# Interface review of a minibinder against DNA-damage-inducible protein D

Target, DNA-damage-inducible protein D from Bacteroidota (possibly one domain of it): MKKIETIVPYNQNVPLHIGAFIEAIEQLEMHFNAASMEHFFESDKELGMAIKRAMAICRNLGFPLEQHFSKRYVSNSDSHNLKIDWQMSKTAYFLTMINGDPDNPLVGRFQWELLKKMV

Starting minibinder, 84 residues: MSIVEQIKKAIKNFGGDDSPEAIASFYQAVHNVLLKNYDELSDDVLRQMQKKAIEEEKKKNGKKFSAKDIIRLVQKAIKVIENQ

Predicted complex (target, then binder):
């Protein structure tokens, strides 16, 4: 999994004003992204379905989706195609990871590791 | 050393220096502490910290922030951690 990069875009407001701190906290709220999970899932389809399931759970629990998922469009440097790199809260990240395909052994291992903390 | 203690140390080292370099270094130091200790920060705590920072920004009503104002804003935001 890729390390999370430092938060402030170089060409944006220098931290000479109060908004820089607020923006830094906002980035921590959406600390995870879908691209960082690519090696955990066996396909883009599995990742996409896991995200969809996590969103459904958030909706069912009454969590505001805009606080947990945000679309970030990234360009593919070799084409005109745009790809969605979902930004996620800590809650959304964990829900996504446990909602992969049961046949993916990493999903089961992750579910087991979380369950162990409870039993 | 707790998150709050580390940030209070960063505040002491910053000392309220109004230079752009000191302010940038201070924000970097605070952010690095939060990122290093991210596992201890729930989504709710992060949102409450942001809310407090926004409230402090609104108190200035568009007026220019001094380094002391920045320290106060950060102190208010991290108080969420102390009270949790």
């Amino acid at each position: 999994m890729k390390k999370i990069e430092t938060i402030v875009p170089y060409n944006q407001n220098v931290p000479l004003h109060i908004g820089a701190f607020i923006e830094a906290i906002e980035q921590l709220e959406m600390h995870f992204n879908a691209a960082s999970m690519e090696h955990f899932f066996e396909s883009d389809k599995e990742l996409g379905m896991a995200i969809k399931r996590a969103m459904a759970i958030c909706r069912n629990l009454g969590f505001p989706l805009e606080q947990h998922f945000s679309k970030r469009y990234v360009s593919n440097s070799d084409s005109h195609n745009l790809k969605i790199d979902w930004q996620m809260s800590k809650t959304a990240y964990f829900l996504t990871m446990i909602n992969g395909d049961p046949d993916n052994p990493l999903v089961g291992r992750f579910q087991w590791e979380l369950l162990k903390k409870m039993v | 050393m707790s998150i709050v203690e580390q940030i209070k140390k960063a505040i002491k080292n910053f000392g309220g220096d109004d230079s752009p370099e000191a302010i940038a270094s201070f924000y970097q130091a605070v952010h690095n502490v939060l990122l290093k200790n991210y596992d201890e920060l729930s989504d709710d705590v992060l949102r409450q910290m942001q809310k407090k920072a926004i409230e402090e920004e609104k108190k200035k009503n568009g007026k220019k922030f001094s380094a002391k104002d920045i320290i106060r804003l950060v102190q208010k935001a991290i108080k969420v951690i102390e009270n949790q």

The site centred on a helical stretch of the target that presented Phe21, Ile22, Ala24, Ile25 and Leu28. Target loop residues Leu16 and Ile18 extended this nonpolar surface at one end, while Glu29, Gln67, Lys90 and Thr91 formed a polar edge at the other. The binder met the site mainly with helices 2, 3 and 4. Every structure and every effect on binding described here came from computation rather than experiment.

## Binder helix 2 and target Leu28

Trial 1 changed binder histidine 31 to tyrosine and was predicted to be beneficial. The histidine had touched target Ile7, Ala24 and Leu28, and tyrosine kept the last two. Its larger, less polar ring may have suited that surface better, although other contacts changed too: binder Tyr27 reached target Ile18, while binder Leu35 left target Leu28 and binder Ala53 and Leu73 left target Phe21. This variant became the current lead.

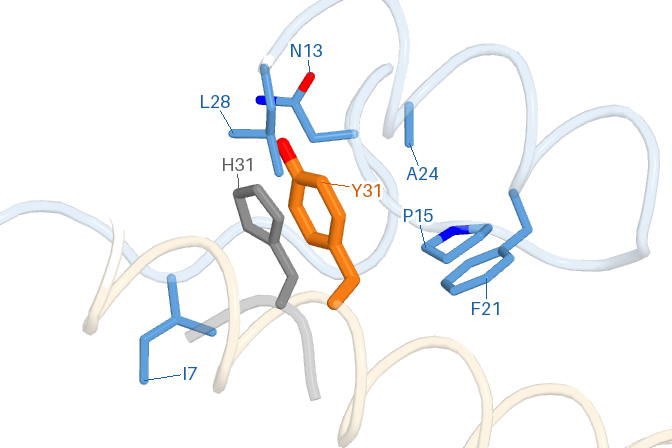
Binder histidine 31 to tyrosine near target Ile7, Ala24 and Leu28, with the old side chain gray, the new one orange and target residues blue. These views use one predicted model apiece and draw its polar contacts as dashes; the text goes by what most predictions agree on, which may be fewer bonds.

In trial 2, binder tyrosine 31 to tryptophan was predicted to be very harmful. Tyrosine had rested against target Ala24 and Leu28, whereas the variant could not be placed reliably. The fused rings were perhaps too bulky for a space that had accepted both single rings.

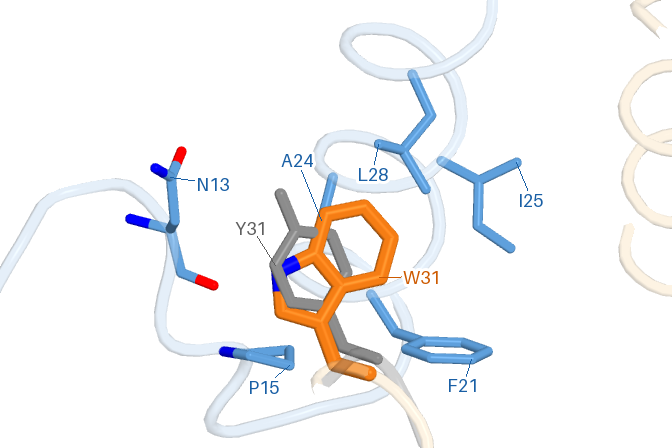
Binder tyrosine 31 to tryptophan, overlaid on the earlier pose beside target Phe21, Ala24 and Leu28.

Trial 3 took binder leucine 34 to asparagine, and the predicted effect was strongly negative. Leucine had lain against target Leu28, and no dependable binding mode emerged without it. A polar amide was probably a poor partner for that hydrocarbon side chain.

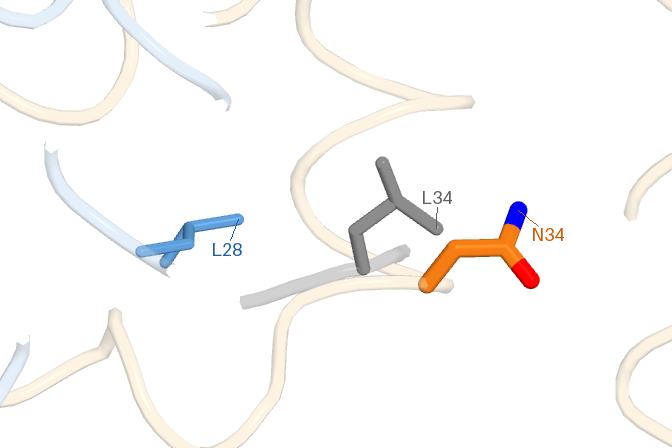
Binder leucine 34 to asparagine, overlaid on the earlier pose beside target Leu28.

Trial 4 combined binder leucine 34 to lysine with aspartate 43 to lysine, and was predicted to bind far worse. Binder Leu34 had covered target Leu28, while Asp43, on binder helix 3, had hydrogen-bonded to target Ser89 and Thr91 and to the backbone of Lys90 and Thr91. The variant's placement was uncertain. A long, positive side chain could have upset either site, so neither mutation could be singled out.

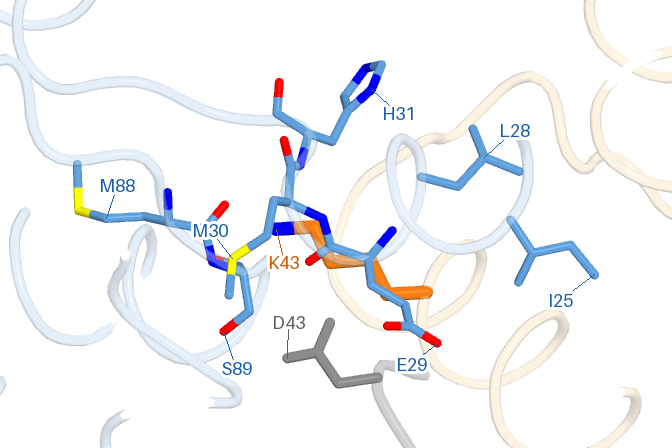
Binder aspartate 43 to lysine, overlaid on the earlier pose near target Leu28, Glu29 and Ser89.

Binder tyrosine 38 to glutamine, in trial 5, was predicted to be highly deleterious. The tyrosine had nestled among target Leu28, His31, Phe32 and Lys90 and hydrogen-bonded to the Leu28 backbone. With glutamine, no convincing complex formed in the model. An amide can make hydrogen bonds, but it presumably could not replace the ring's broad face.

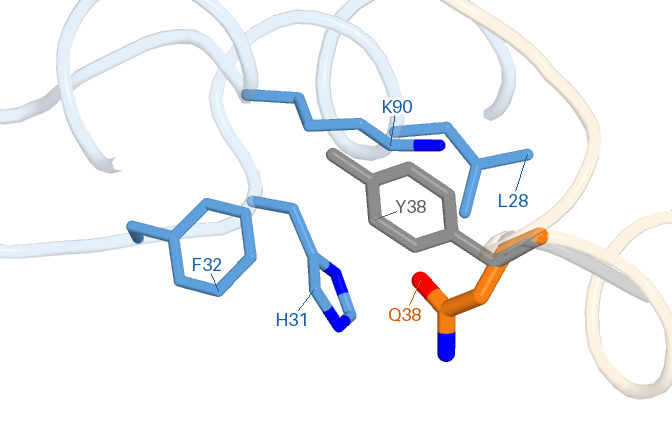
Binder tyrosine 38 to glutamine, overlaid on the earlier pose among target Leu28, His31, Phe32 and Lys90.

## The polar edge at target Gln67, Lys90 and Thr91

Trial 6 changed binder arginine 47 to glutamine, with a strongly negative predicted effect. From helix 3, the arginine had leaned on target Gln67 and hydrogen-bonded to it. The variant had no trustworthy pose, possibly because the shorter side chain could not span that gap.

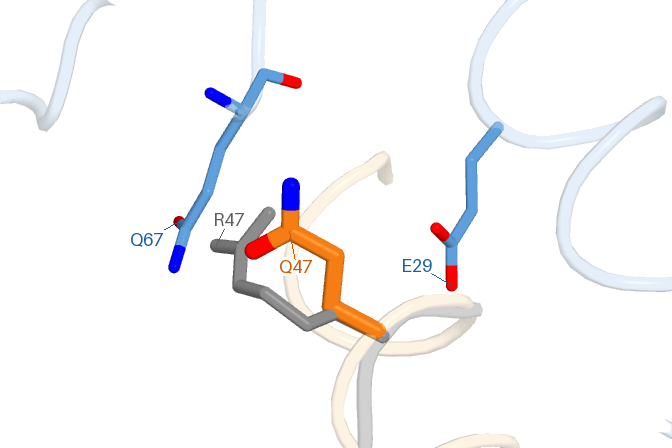
Binder arginine 47 to glutamine, overlaid on the earlier pose near target Glu29 and Gln67.

In trial 7, binder aspartate 43 to glutamate was predicted to be very harmful. Glutamate kept the hydrogen bonds to target Thr91 and to the backbone of Lys90 and Thr91, but lost the one to Ser89. Binder Tyr38 also lost its backbone hydrogen bond to target Lys90, although binder Leu35 regained target Leu28. Since the charge was unchanged, the extra methylene group probably disturbed a closely spaced network.

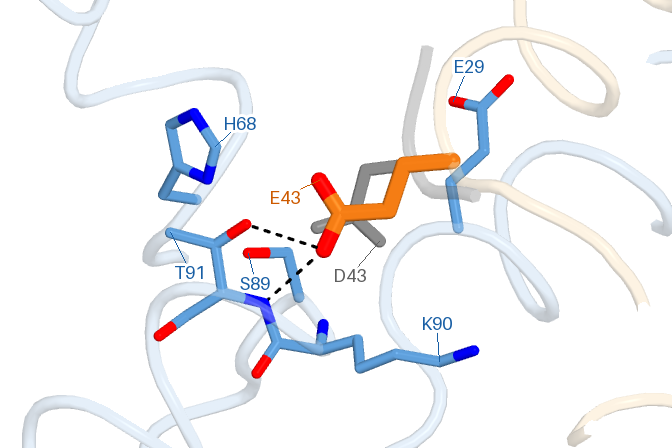
Binder aspartate 43 to glutamate beside target Ser89, Lys90 and Thr91.

Trial 8, binder aspartate 43 to glycine, gave a variant predicted to bind far worse. It could not be positioned with confidence. Glycine left no side chain to bond with target Ser89, Lys90 or Thr91, and its flexibility may also have loosened the helix.

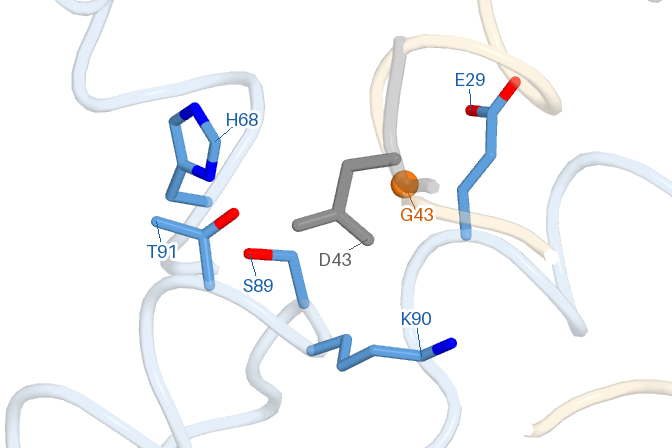
Binder aspartate 43 to glycine, overlaid on the earlier pose beside target Ser89, Lys90 and Thr91.

For binder tyrosine 38 to serine, in trial 9, the predicted effect was sharply negative. The binding mode was left in doubt. Serine retained a hydroxyl but was probably too short to reach the target Leu28 backbone, and like glutamine it offered no ring to target His31 and Phe32.

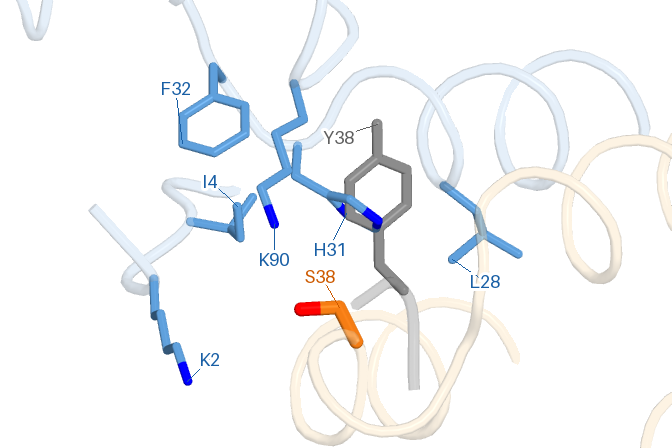
Binder tyrosine 38 to serine among target Leu28, His31, Phe32 and Lys90.

Trial 10 changed binder arginine 47 to lysine and was predicted to be highly deleterious. No reliable pose emerged, even though the positive charge remained. The contact with target Gln67 may have depended on arginine's flat guanidinium group, which reaches farther than a lysine amine.

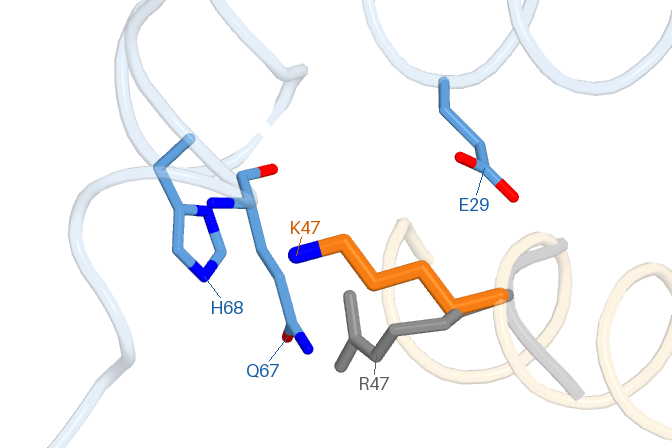
Binder arginine 47 to lysine, overlaid on the earlier pose near target Glu29, Gln67 and His68.

With binder arginine 47 to tyrosine, the trial 11 variant was predicted to bind much worse. Its placement was also unsure. A stiff phenol seemed no better able than glutamine or lysine to reproduce arginine's approach to target Gln67. The current lead still carried only the mutation to Tyr31.

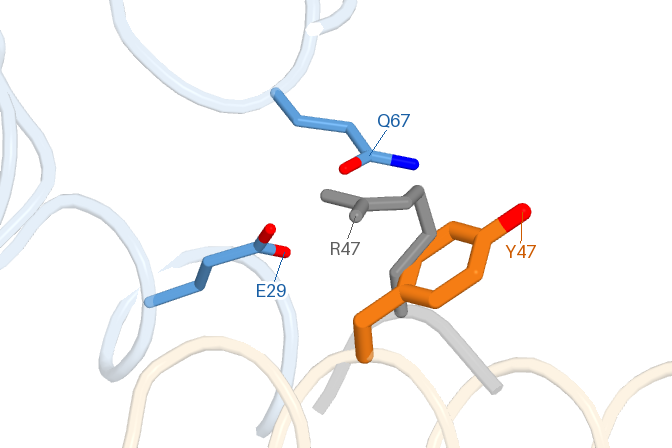
Binder arginine 47 to tyrosine near target Glu29 and Gln67.

## Binder helix 3 around target Glu29

Trial 12 changed binder glutamine 50 to lysine, which was predicted to be helpful. Glutamine had touched target Ile22, Ile25, Glu26 and Glu29 and hydrogen-bonded to the Ile22 backbone. Lysine gave up that bond and the Ile25 contact but formed a salt bridge with Glu29, a likely source of the gain. Among other changes, binder Ala53 and Ala77 met target Phe21 while binder Val30 left it. Lys50 joined Tyr31 in the current lead.

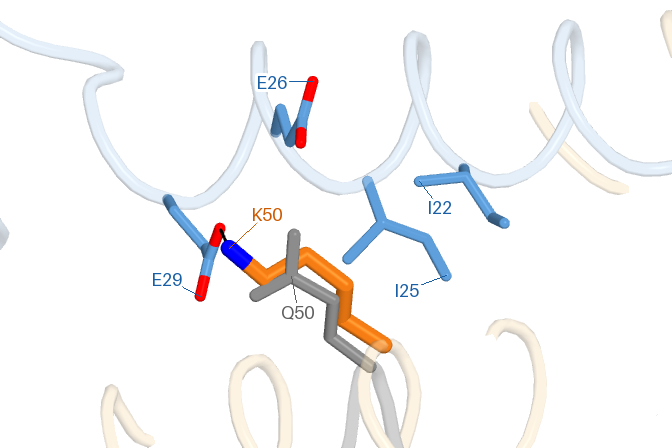
Binder glutamine 50 to lysine beside target Ile22, Ile25, Glu26 and Glu29.

Trial 13 paired binder tyrosine 27 to leucine with aspartate 43 to asparagine, and was predicted to be very harmful. Leucine kept target His17 and Phe21 but lost Leu16. Asparagine retained only the hydrogen bond to target Thr91, and the binder shifted. The thinner network fitted the earlier results at position 43, but the two mutations' effects could not be separated.

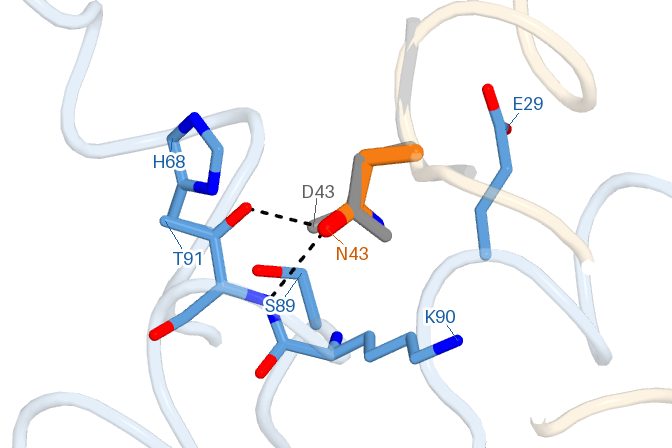
Binder aspartate 43 to asparagine beside target Ser89, Lys90 and Thr91.

Binder lysine 50 to arginine, in trial 14, was predicted to be neutral. Arginine preserved the salt bridge with target Glu29 and the contacts with Ile22 and Glu26, and added Ile25. Either long, positive side chain apparently served here, and the current lead kept lysine.

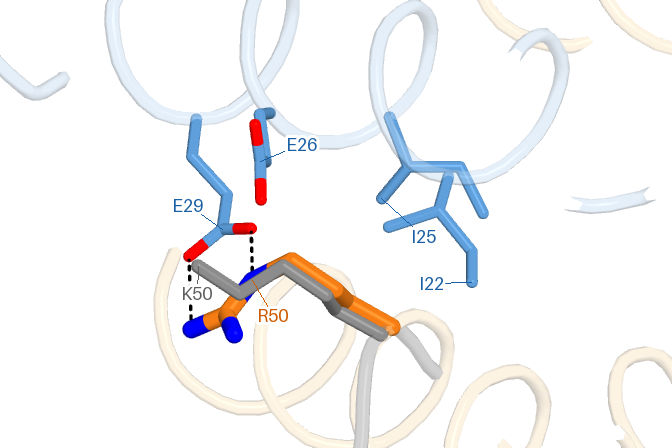
Binder lysine 50 to arginine beside target Ile22, Ile25, Glu26 and Glu29.

In trial 15, binder leucine 46 to lysine had a strongly negative predicted effect. Leucine had sat against target Leu28 and Glu29, and the variant found no well-defined pose. Despite the nearby acid, this position probably needed to cover nonpolar surface, where burying a charge is costly.

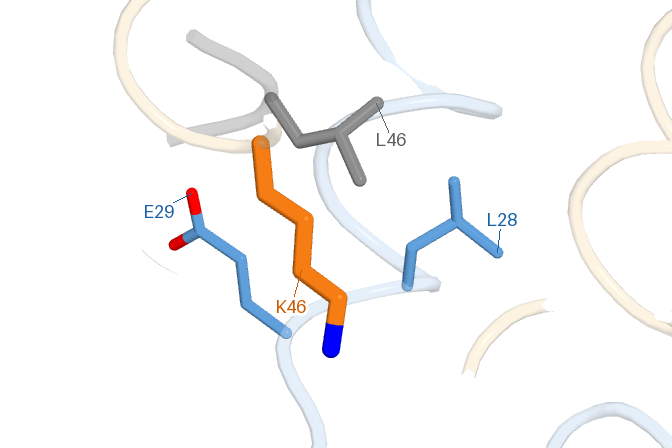
Binder leucine 46 to lysine beside target Leu28 and Glu29.

## The nonpolar patch at target Ile18 and Phe21

Trial 16 combined binder phenylalanine 65 to asparagine with leucine 73 to isoleucine, and was predicted to bind better. In a binder loop, Phe65 had touched target Ile18, whereas asparagine made no lasting contact. On binder helix 4, Leu73 had met target Ile18 and Phe21, while isoleucine only grazed Phe21. These losses did not explain the gain. The binder also shifted, bringing its Tyr27, Val30 and Leu46 against target Ala20, Phe21 and Ile25 respectively, which may have improved the overall fit. Both mutations entered the current lead, with neither credited alone.

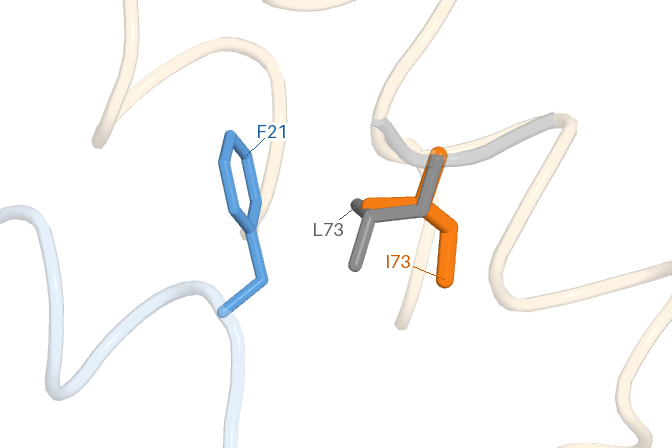
Binder leucine 73 to isoleucine near target Phe21, with the old binder overlaid on the new pose.

Trial 17 changed binder alanine 53 to tryptophan and was predicted to be deleterious. Both side chains touched target Phe21 and Ile22 from helix 3, but the pose moved. Binder Tyr31 gained target Phe21, while binder Tyr27 lost target Ala20 and binder Leu34 and Leu35 lost target Leu28. The bulky indole may have levered helix 2 out of place.

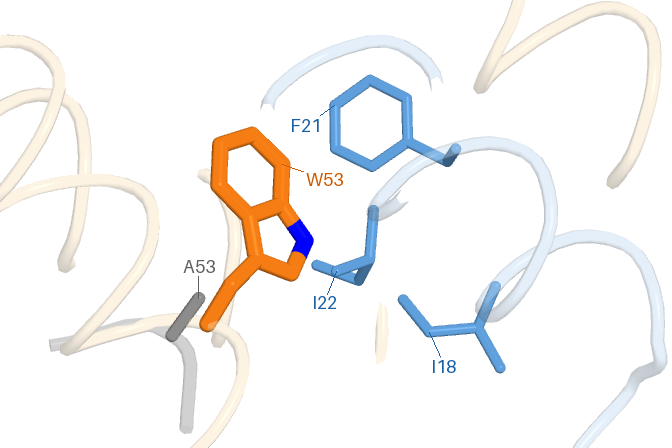
Binder alanine 53 to tryptophan near target Ile18, Phe21 and Ile22, with the old binder overlaid on the new pose.

## The whole interface

The best design came from trial 16 and was predicted to bind far better than the start, with a confidently modelled interface. It carried histidine 31 to tyrosine, glutamine 50 to lysine, phenylalanine 65 to asparagine and leucine 73 to isoleucine.

Final minibinder: MSIVEQIKKAIKNFGGDDSPEAIASFYQAVYNVLLKNYDELSDDVLRQMKKKAIEEEKKKNGKKNSAKDIIRIVQKAIKVIENQ

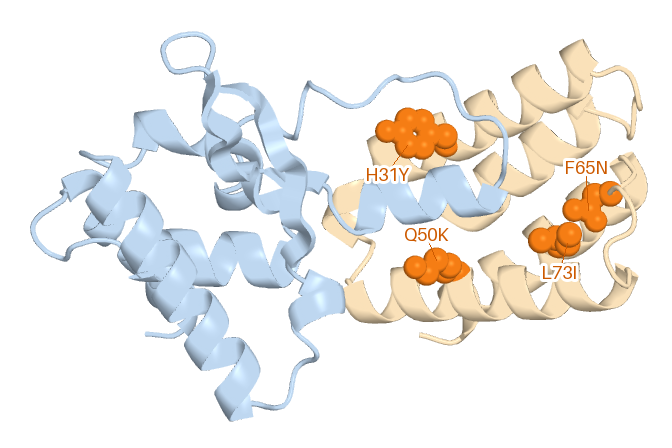
The final complex, with the target pale blue, the binder pale orange and side chains that differ from the start as orange spheres.

The predictions favored close nonpolar cover of target Leu28, supplied by leucines at binder positions 34 and 46 and tyrosines at 31 and 38. At the polar edge they favored binder Asp43 for target Ser89, Lys90 and Thr91, and binder Arg47 for target Gln67; even replacements of the same charge fared badly. Binder position 50 did best with lysine or arginine facing target Glu29. Around target Phe21, binder Tyr27, Val30, Ala53, Val74 and Ala77 provided the packing, and an aromatic ring at binder position 65 appeared dispensable, at least alongside Ile73.

The predictions argued against tryptophan at binder positions 31 and 53, polar or charged replacements for Leu34 and Leu46, removal of the Tyr38 ring, and changes to the reach or hydrogen-bonding groups of Asp43 and Arg47.